# Editing an antibody against a Bacteroidota DUF4279 protein

The starting design is an antibody Fv whose heavy chain (HC) and light chain (LC) both rest on the target, a DUF4279 domain-containing protein from Bacteroidota.

Target: MIEIDTHKVSLKFFDFDCLPDELTKELGLEPTRTALKGQEYYIGPENKRVKKTWKWNFWEHQITIVKKDFWIGNQIDDYIDQVIKPRQENIKNITSKCQSEFSIVQYLYDGCNPGLHFKSNRLKIIADIGAEIDIDIYVLGSEQIENKKRKNNEPQHNVYQTLLRSGLGIHAARC

Starting design: VH: EVQLEQSGAELMKPGASVKISCKATGYPFTLAKIEWIKQRPGHSLEWIGEIELGDLQPYYNEKVKGKVTFTADASSNTAYMQLSSLTSEDSAVYYCARTEPNGRYWGQGTTLTVSS VL: DIELTQSPATLSVTPGDSVSLSCRASQSVVDSLHWYQQKSHESPRLLIKYASTLESGIPSRFSGSGSGTDFTLSINSVETEDFGVYFCQQRNRRPKTFGGGTKLDIK

Structure prediction before any mutation:
């Protein structure tokens, strides 16, 4: 489902020395994705995938939200309050030894950007755990999906996979 | 407080379809993942699959491919499992369970009996 | 699929005895192994998560150990409410399979 605005909210850890499963146990939180340094992975469409190799040990817990006509800020607040806040001390212990990001990725198809807002108490929580905030916003136009005309090689799939891994943001017009 | 309430027992004929519901409250719906587990009498627990409630992405055990469909309705905080083409082997108690991020909670179970 | 083999299938004990239940995985699940108790006509209840972490509200007479492929659930001084069936589950990869169960019966 690539034509619907999609938001991903994640807690990530990078470049730690222990196995990802040790972070899972310490946090009491099942990850959505883990990787070991040197592990191979592929990006791109099925018939033209590009091989890449993980540069570090990686651990991610991510939720994906596909919802029309809503304010993503509420879901971000819920994630911080229900996932991060109860684990503040454990996350702080982990981040003393590795890099961490609180990551938001947005794929916007209708040209309308709802904006992102953080109240100061939640910013303090993210800062206190030693995580950085990373925000990537992708405005994906008709040329990518729609290709209303059904373009070959699923460019939108390619773009989607690339954007998920790059971390680079695209600035979009606000609503 | 997290609570999972499942729909009541069902008595069905072979070949029919049934939809079992699981209402999840006490936690933000879009952050939840609902798992479905089958238990035939005197047998162990069998993981059927799970659905991420933020994007409604289902994941099925390959052994139930084509038999089971997961859906959900955020406005009613309810997840659903539909079983099709029922046979006597589908007679079991079916549980929903919520796993993440603050513990693991189970519904009370829904007994399905398939008989001619 | 990762197969989990639980042994023994049935264990008969007297209240006050201490017991150990085994769960062996067909391949490593690292620490992603969890233990459940199911009493007659009830839903399963999580006892131990991540091999050794006691779930909140579970009595301290329950403990878990192991990593990789061999795991043990221990109950010190079994009480009458502990009788029932115990299942292990791995959550390292899908499908998130369960063991066949160990029934803990009163002798």
């Amino acid at each position: 489902m690539i034509e619907i605005d999609t938001h991903k909210v994640s807690l990530k850890f990078f470049d730690f020395d222990c196995l990802p499963d040790e972070l899972t146990k310490e946090l009491g939180l099942e990850p959505t994705r883990t990787a070991l340094k040197g592990q191979e992975y592929y990006i791109g469409p099925e018939n033209k995938r590009v091989k890449k190799t993980w540069k570090w040990n990686f651990w991610e817990h991510q939720i994906t939200i596909v919802k029309k006509d809503f304010w993503i800020g509420n879901q971000i607040d819920d994630y911080i309050d229900q996932v991060i806040k109860p684990r503040q001390e454990n996350i702080k212990n982990i981040t003393s030894k590795c890099q961490s990001e609180f990551s938001i990725v947005q794929y916007l198809y209708d040209g309308c950007n709802p904006g992102l807002h953080f109240k100061s108490n939640r910013l303090k929580i993210i800062a206190d755990i030693g995580a950085e905030i990373d925000i990537d916003i992708y405005v994906l136009g008709s040329e990518q999906i729609e290709n209303k005309k059904r373009k070959n090689n699923e460019p939108q799939h390619n773009v989607y996979q690339t954007l998920l891994r790059s971390g680079l943001g695209i600035h979009a017009a606000r609503c | 407080e997290v609570q999972l309430e499942q729909s009541g027992a069902e008595l069905m004929k072979p070949g029919a379809s049934v939809k079992i519901s699981c209402k999840a409250t006490g936690y933000p719906f879009t952050l939840a993942k609902i798992e479905w587990i089958k238990q035939r009498p005197g047998h162990s627990l069998e993981w059927i699959g799970e659905i991420e409630l933020g994007d409604l992405q289902p994941y099925y055990n390959e052994k139930v491919k084509g038999k089971v469909t997961f859906t959900a309705d955020a406005s009613s905080n309810t997840a659903y499992m539909q079983l099709s083409s029922l046979t006597s082997e589908d007679s079991a108690v079916y549980y929903c369970a919520r796993t993440e991020p603050n513990g693991r909670y189970w519904g009370q179970g829904t007994t399905l009996t398939v008989s001619s | 699929d990762i197969e989990l083999t639980q042994s023994p299938a049935t264990l008969s004990v007297t209240p006050g005895d201490s017991v150990s239940l085994s769960c062996r995985a067909s391949q490593s699940v690292v620490d992603s192994l969890h233990w459940y108790q199911q009493k007659s006509h009830e839903s399963p209840r999580l006892l131990i998560k991540y091999a050794s972490t006691l779930e909140s509200g579970i009595p301290s007479r329950f403990s878990g150990s192991g990593s990789g492929t061999d795991f043990t659930l221990s109950i010190n001084s079994v009480e009458t409410e502990d009788f029932g069936v115990y299942f292990c589950q791995q959550r390292n990869r899908r499908p998130k399979t369960f063991g066949g169960g160990t029934k803990l019966d009163i002798k």

Numbering runs sequentially along each chain. All structures and binding changes here come from a computer model, with nothing measured in the lab.

HC CDR1 and CDR3 lie against the target's helical stretch around D78 to V83, while HC CDR2 meets the strand at T64 to V66. The LC covers the target helix bearing D21 and K25. HC K33, HC R104, LC R91 and LC K96 form salt bridges with target E30. Each mutant is compared with the baseline, the best design so far.

## 1. What does HC L31->V do?

HC L31 nestles against target I63, D78, Y79 and Q82. With valine, the design is predicted to bind far worse, and the model finds no reliable pose. The shorter side chain probably cannot fill this partly hydrophobic patch.

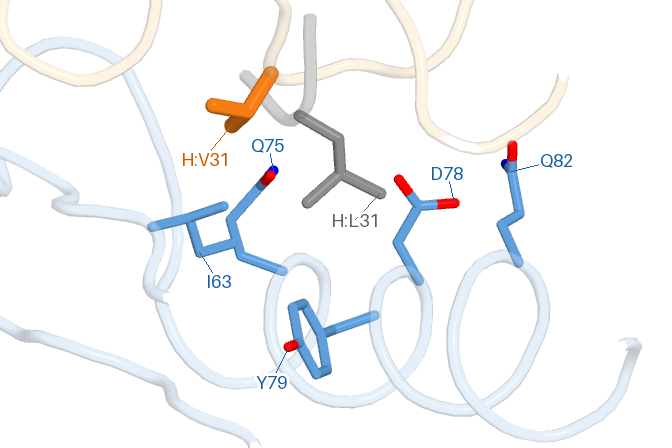
HC L31->V near target I63, D78, Y79 and Q82, with the old side chain gray, the new one orange and target residues blue. The close-ups each come from a single predicted structure, whose polar contacts are dashed; the text goes by what most predictions agree on, which may be fewer bonds.

## 2. How does HC N102->F fare?

HC N102 hydrogen-bonds to target R87 and the backbone of Q82. Predicted binding is about unchanged, so the baseline stays. The phenylalanine only grazes target E30, and HC P101 lets go of target V83 and R87. HC E100 gains contact with target L29, which may partly compensate.

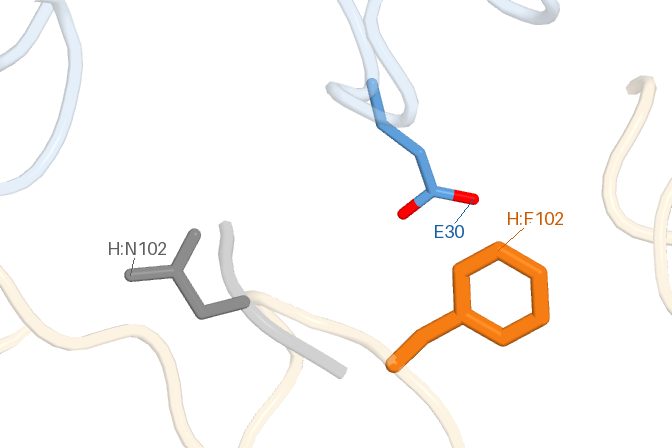
HC N102->F with target E30.

## 3. What happens with HC G54->L?

HC G54 makes a backbone-to-backbone hydrogen bond with target V66. This mutant is much less likely to bind, by the model, and has no dependable pose. Backbones must approach closely to pair, which may leave no room for a side chain.

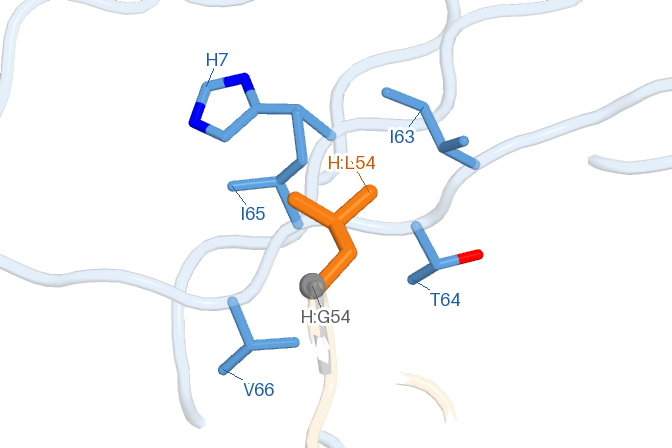
HC G54->L beside target I63 to V66.

## 4. And next door, HC D55->Y?

HC D55 pairs its backbone with target T64 and lies against T64 and V66. Tyrosine makes a far poorer predicted binder, with no trustworthy placement. The bulky ring plausibly disturbs the loop's fit along the strand.

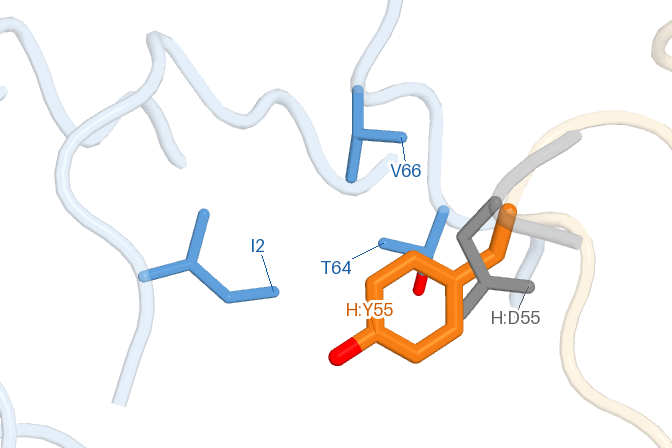
HC D55->Y near target T64 and V66.

## 5. What about LC Y50->T?

LC Y50 lies across target T24, K25 and G28. The mutant is predicted to bind much more weakly, and its position is uncertain. Threonine probably cannot cover the flat surface that glycine leaves at the end of this helix.

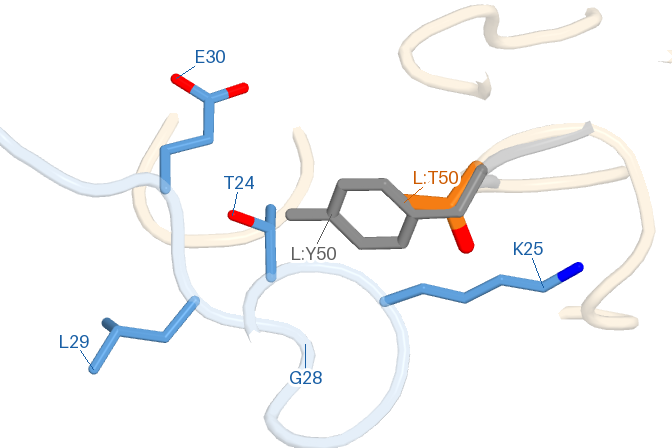
LC Y50->T facing target T24, K25 and G28.

## 6. How does HC G54->Y + LC Y50->M turn out?

These edits replace the glycine paired with target V66 and the ring over target T24, K25 and G28. Predicted binding falls steeply, and no convincing pose emerges. Crowding at the strand, loss of the ring, or both could be responsible.

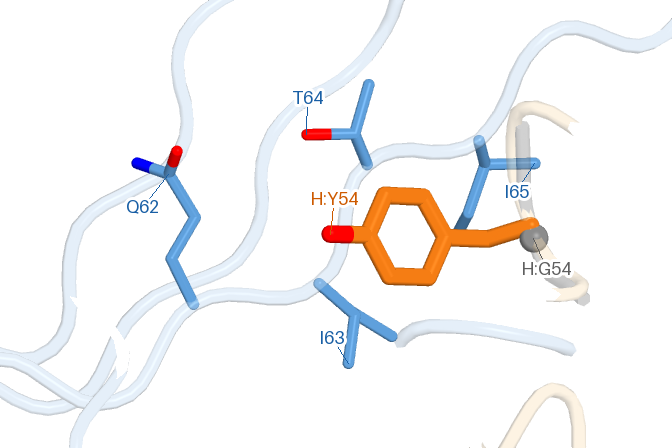
HC G54->Y near target Q62 to I65.

## 7. What comes of HC T30->D + HC N102->D?

HC T30 just brushes target Q75, while HC N102 bonds to target Q82 and R87. The pair is predicted to bind far worse, with no settled pose. Added negative charge may suit this acidic face poorly, though neither edit can be singled out.

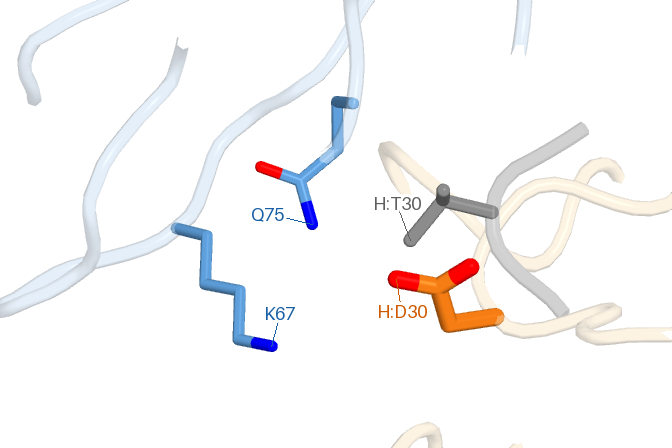
HC T30->D near target K67 and Q75.

## 8. Where does HC G54->F lead?

The glycine bonded to target V66 now becomes phenylalanine, with no other edit. The result is a much poorer predicted binder that the model cannot place with confidence. Like leucine and tyrosine, the side chain is probably too large, although the loop may also need glycine's unusual backbone angles.

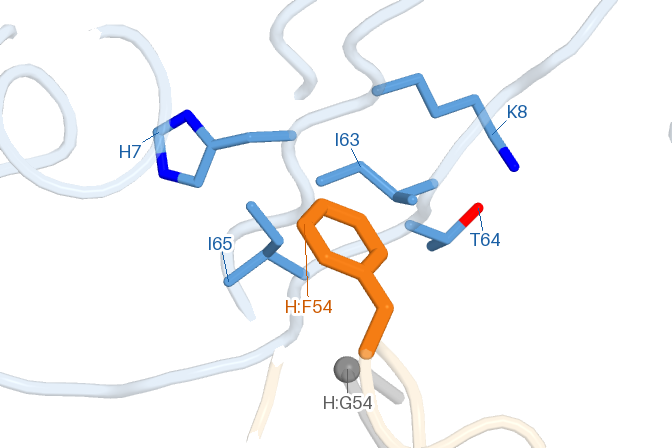
HC G54->F near target H7, K8 and I63 to I65.

## 9. What does HC E52->Y change?

HC E52, in CDR2, has no consistent contact with the target. The mutant is predicted to bind better and becomes the baseline. Tyrosine makes no lasting contact either, so the contacts do not explain the gain. Shedding a negative charge against an acidic surface is one possibility.

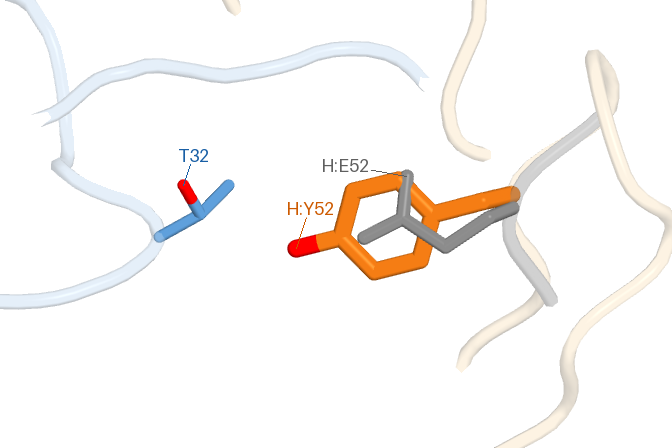
HC E52->Y with target T32.

## 10. What follows from HC D55->N + LC Y50->R?

HC D55 holds target T64, and LC Y50 covers target T24, K25 and G28. This combination is far less likely to bind, by the model. The antibody adopts a different pose, with HC N55 against target K25 and LC R50 against target T32. Either edit may have unseated it.

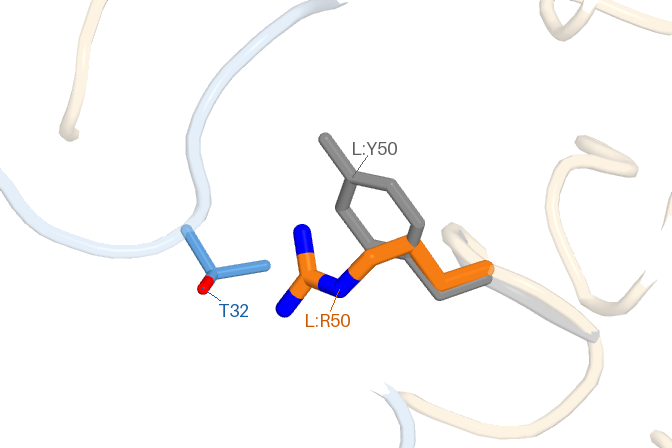
LC Y50->R with target T32.

## 11. How about HC P28->N?

HC P28 can rest against target D78 and Q82. Asparagine is predicted to bind much worse, leaving the pose unresolved. A small polar side chain may offer this helix less packing surface than a ring does.

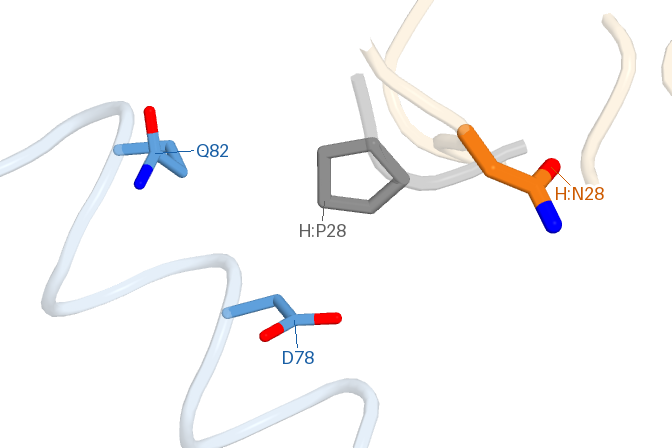
HC P28->N beside target D78 and Q82.

## 12. What is the effect of LC D31->F?

LC D31 makes only glancing contact with target K25. The mutant is predicted to bind more tightly and takes over as the baseline. LC F31 packs against target E22 and K25, its backbone bonds to target D21, and LC S32 also hydrogen-bonds to D21. The ring likely covers the carbon stems of the long side chains while removing a negative charge near the target's acids.

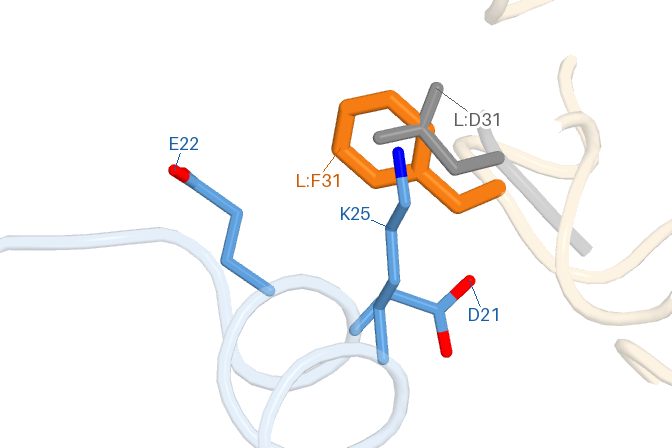
LC D31->F with target D21, E22 and K25.

## 13. What happens with LC K96->N?

LC K96 forms a salt bridge with target E30. The edit gives a poorer predicted binder. Asparagine has no stable contact, LC R91 stops packing against E30, and the LC S32 bonds disappear. LC Y50 gains a bond to the E30 backbone, but this apparently cannot replace the charge pairing.

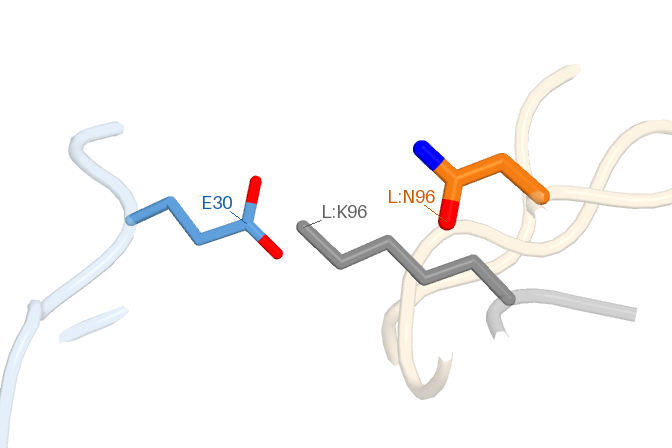
LC K96->N with target E30.

## 14. How does LC F31->R compare?

LC F31 sits against target E22 and K25, with a backbone bond to D21. Arginine is predicted to bind far more weakly and yields no credible pose. Despite the nearby acids, packing seems to matter more here than positive charge, which target K25 may repel.

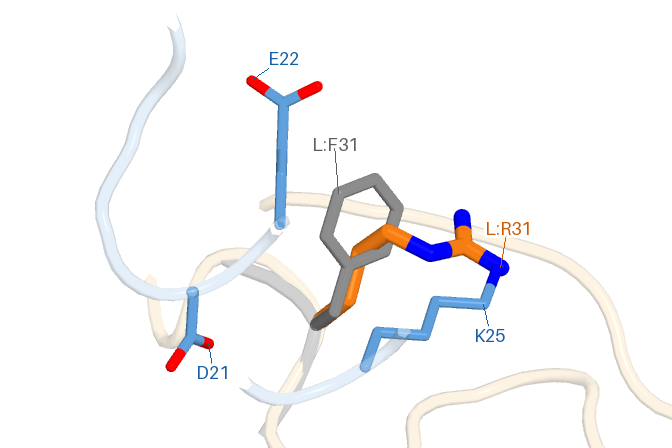
LC F31->R near target D21, E22 and K25.

## 15. What does HC P28->H + LC S52->D do?

In the current baseline, HC P28 has no persistent target contact, and LC S52 hydrogen-bonds to target K25. The mutant is more likely to bind, by the model, and both edits carry forward.

HC H28 hydrogen-bonds to target D78 and packs against D78 and Q82, while LC D52 forms a salt bridge with K25. HC T30 also meets target I65, though LC S32 releases target D21. Either edit, or both, could account for the gain.

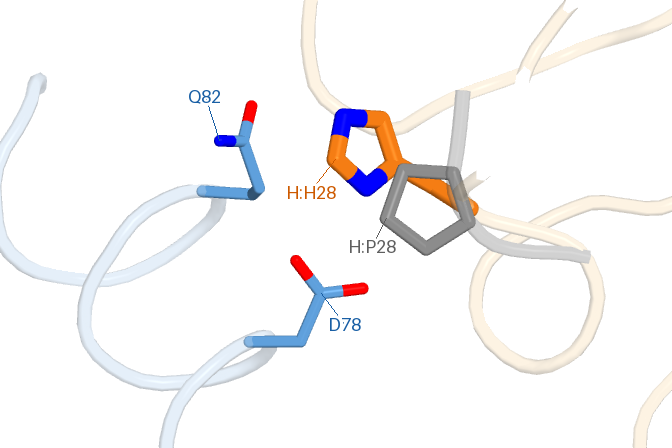
HC P28->H beside target D78 and Q82.

## 16. What about LC Y50->N?

LC Y50 still spans target T24, K25 and G28. With asparagine, the design is a far poorer predicted binder. The new residue only skims T24 and K25, and HC H28 loses its packing against target D78. As with the other replacements here, the missing broad ring is a likely cause.

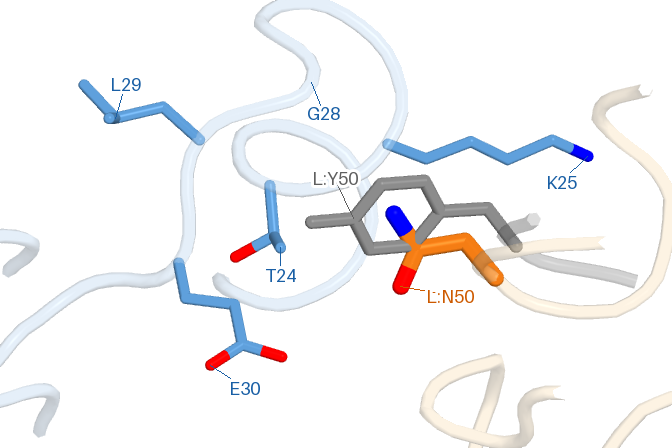
LC Y50->N near target T24, K25 and G28.

## What this target wants

The best design is mutant 15, carrying HC P28->H + HC E52->Y + LC D31->F + LC S52->D. It is predicted to bind far better than the starting design, with a confidently modelled interface.

Final design: VH: EVQLEQSGAELMKPGASVKISCKATGYHFTLAKIEWIKQRPGHSLEWIGEIYLGDLQPYYNEKVKGKVTFTADASSNTAYMQLSSLTSEDSAVYYCARTEPNGRYWGQGTTLTVSS VL: DIELTQSPATLSVTPGDSVSLSCRASQSVVFSLHWYQQKSHESPRLLIKYADTLESGIPSRFSGSGSGTDFTLSINSVETEDFGVYFCQQRNRRPKTFGGGTKLDIK

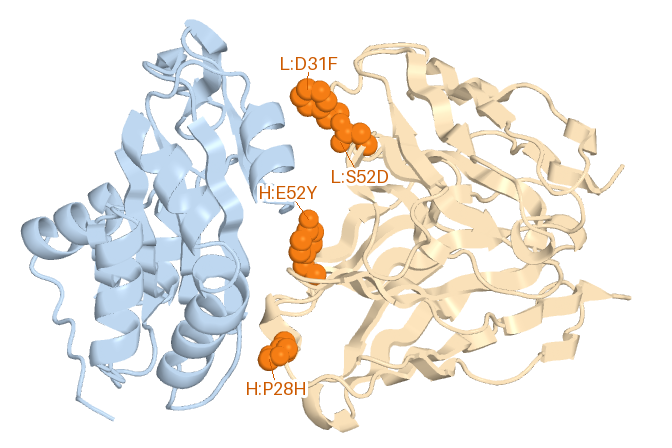
The final complex, with the target pale blue, the binder pale orange and the changed side chains as orange spheres.

On the LC, the predictions favor aromatic rings against the target's D21 to K25 helix: phenylalanine at 31 and tyrosine at 50. They also favor keeping positive charges around target E30, though only LC K96 was tested.

On the HC, they favor leucine at 31 against target I63 and Y79, and glycine and aspartate at 54 and 55 along the target strand. Tyrosine is preferred to glutamate at HC 52, for unclear reasons. Histidine at HC 28, facing target D78, and aspartate at LC 52, facing target K25, are supported only as a pair. HC 102 tolerates phenylalanine without a predicted gain.

The model argues against bulk at HC 54 or 55, a shorter side chain at HC 31, asparagine at HC 28, arginine at LC 31, and giving up the ring at LC 50 or the charge at LC 96.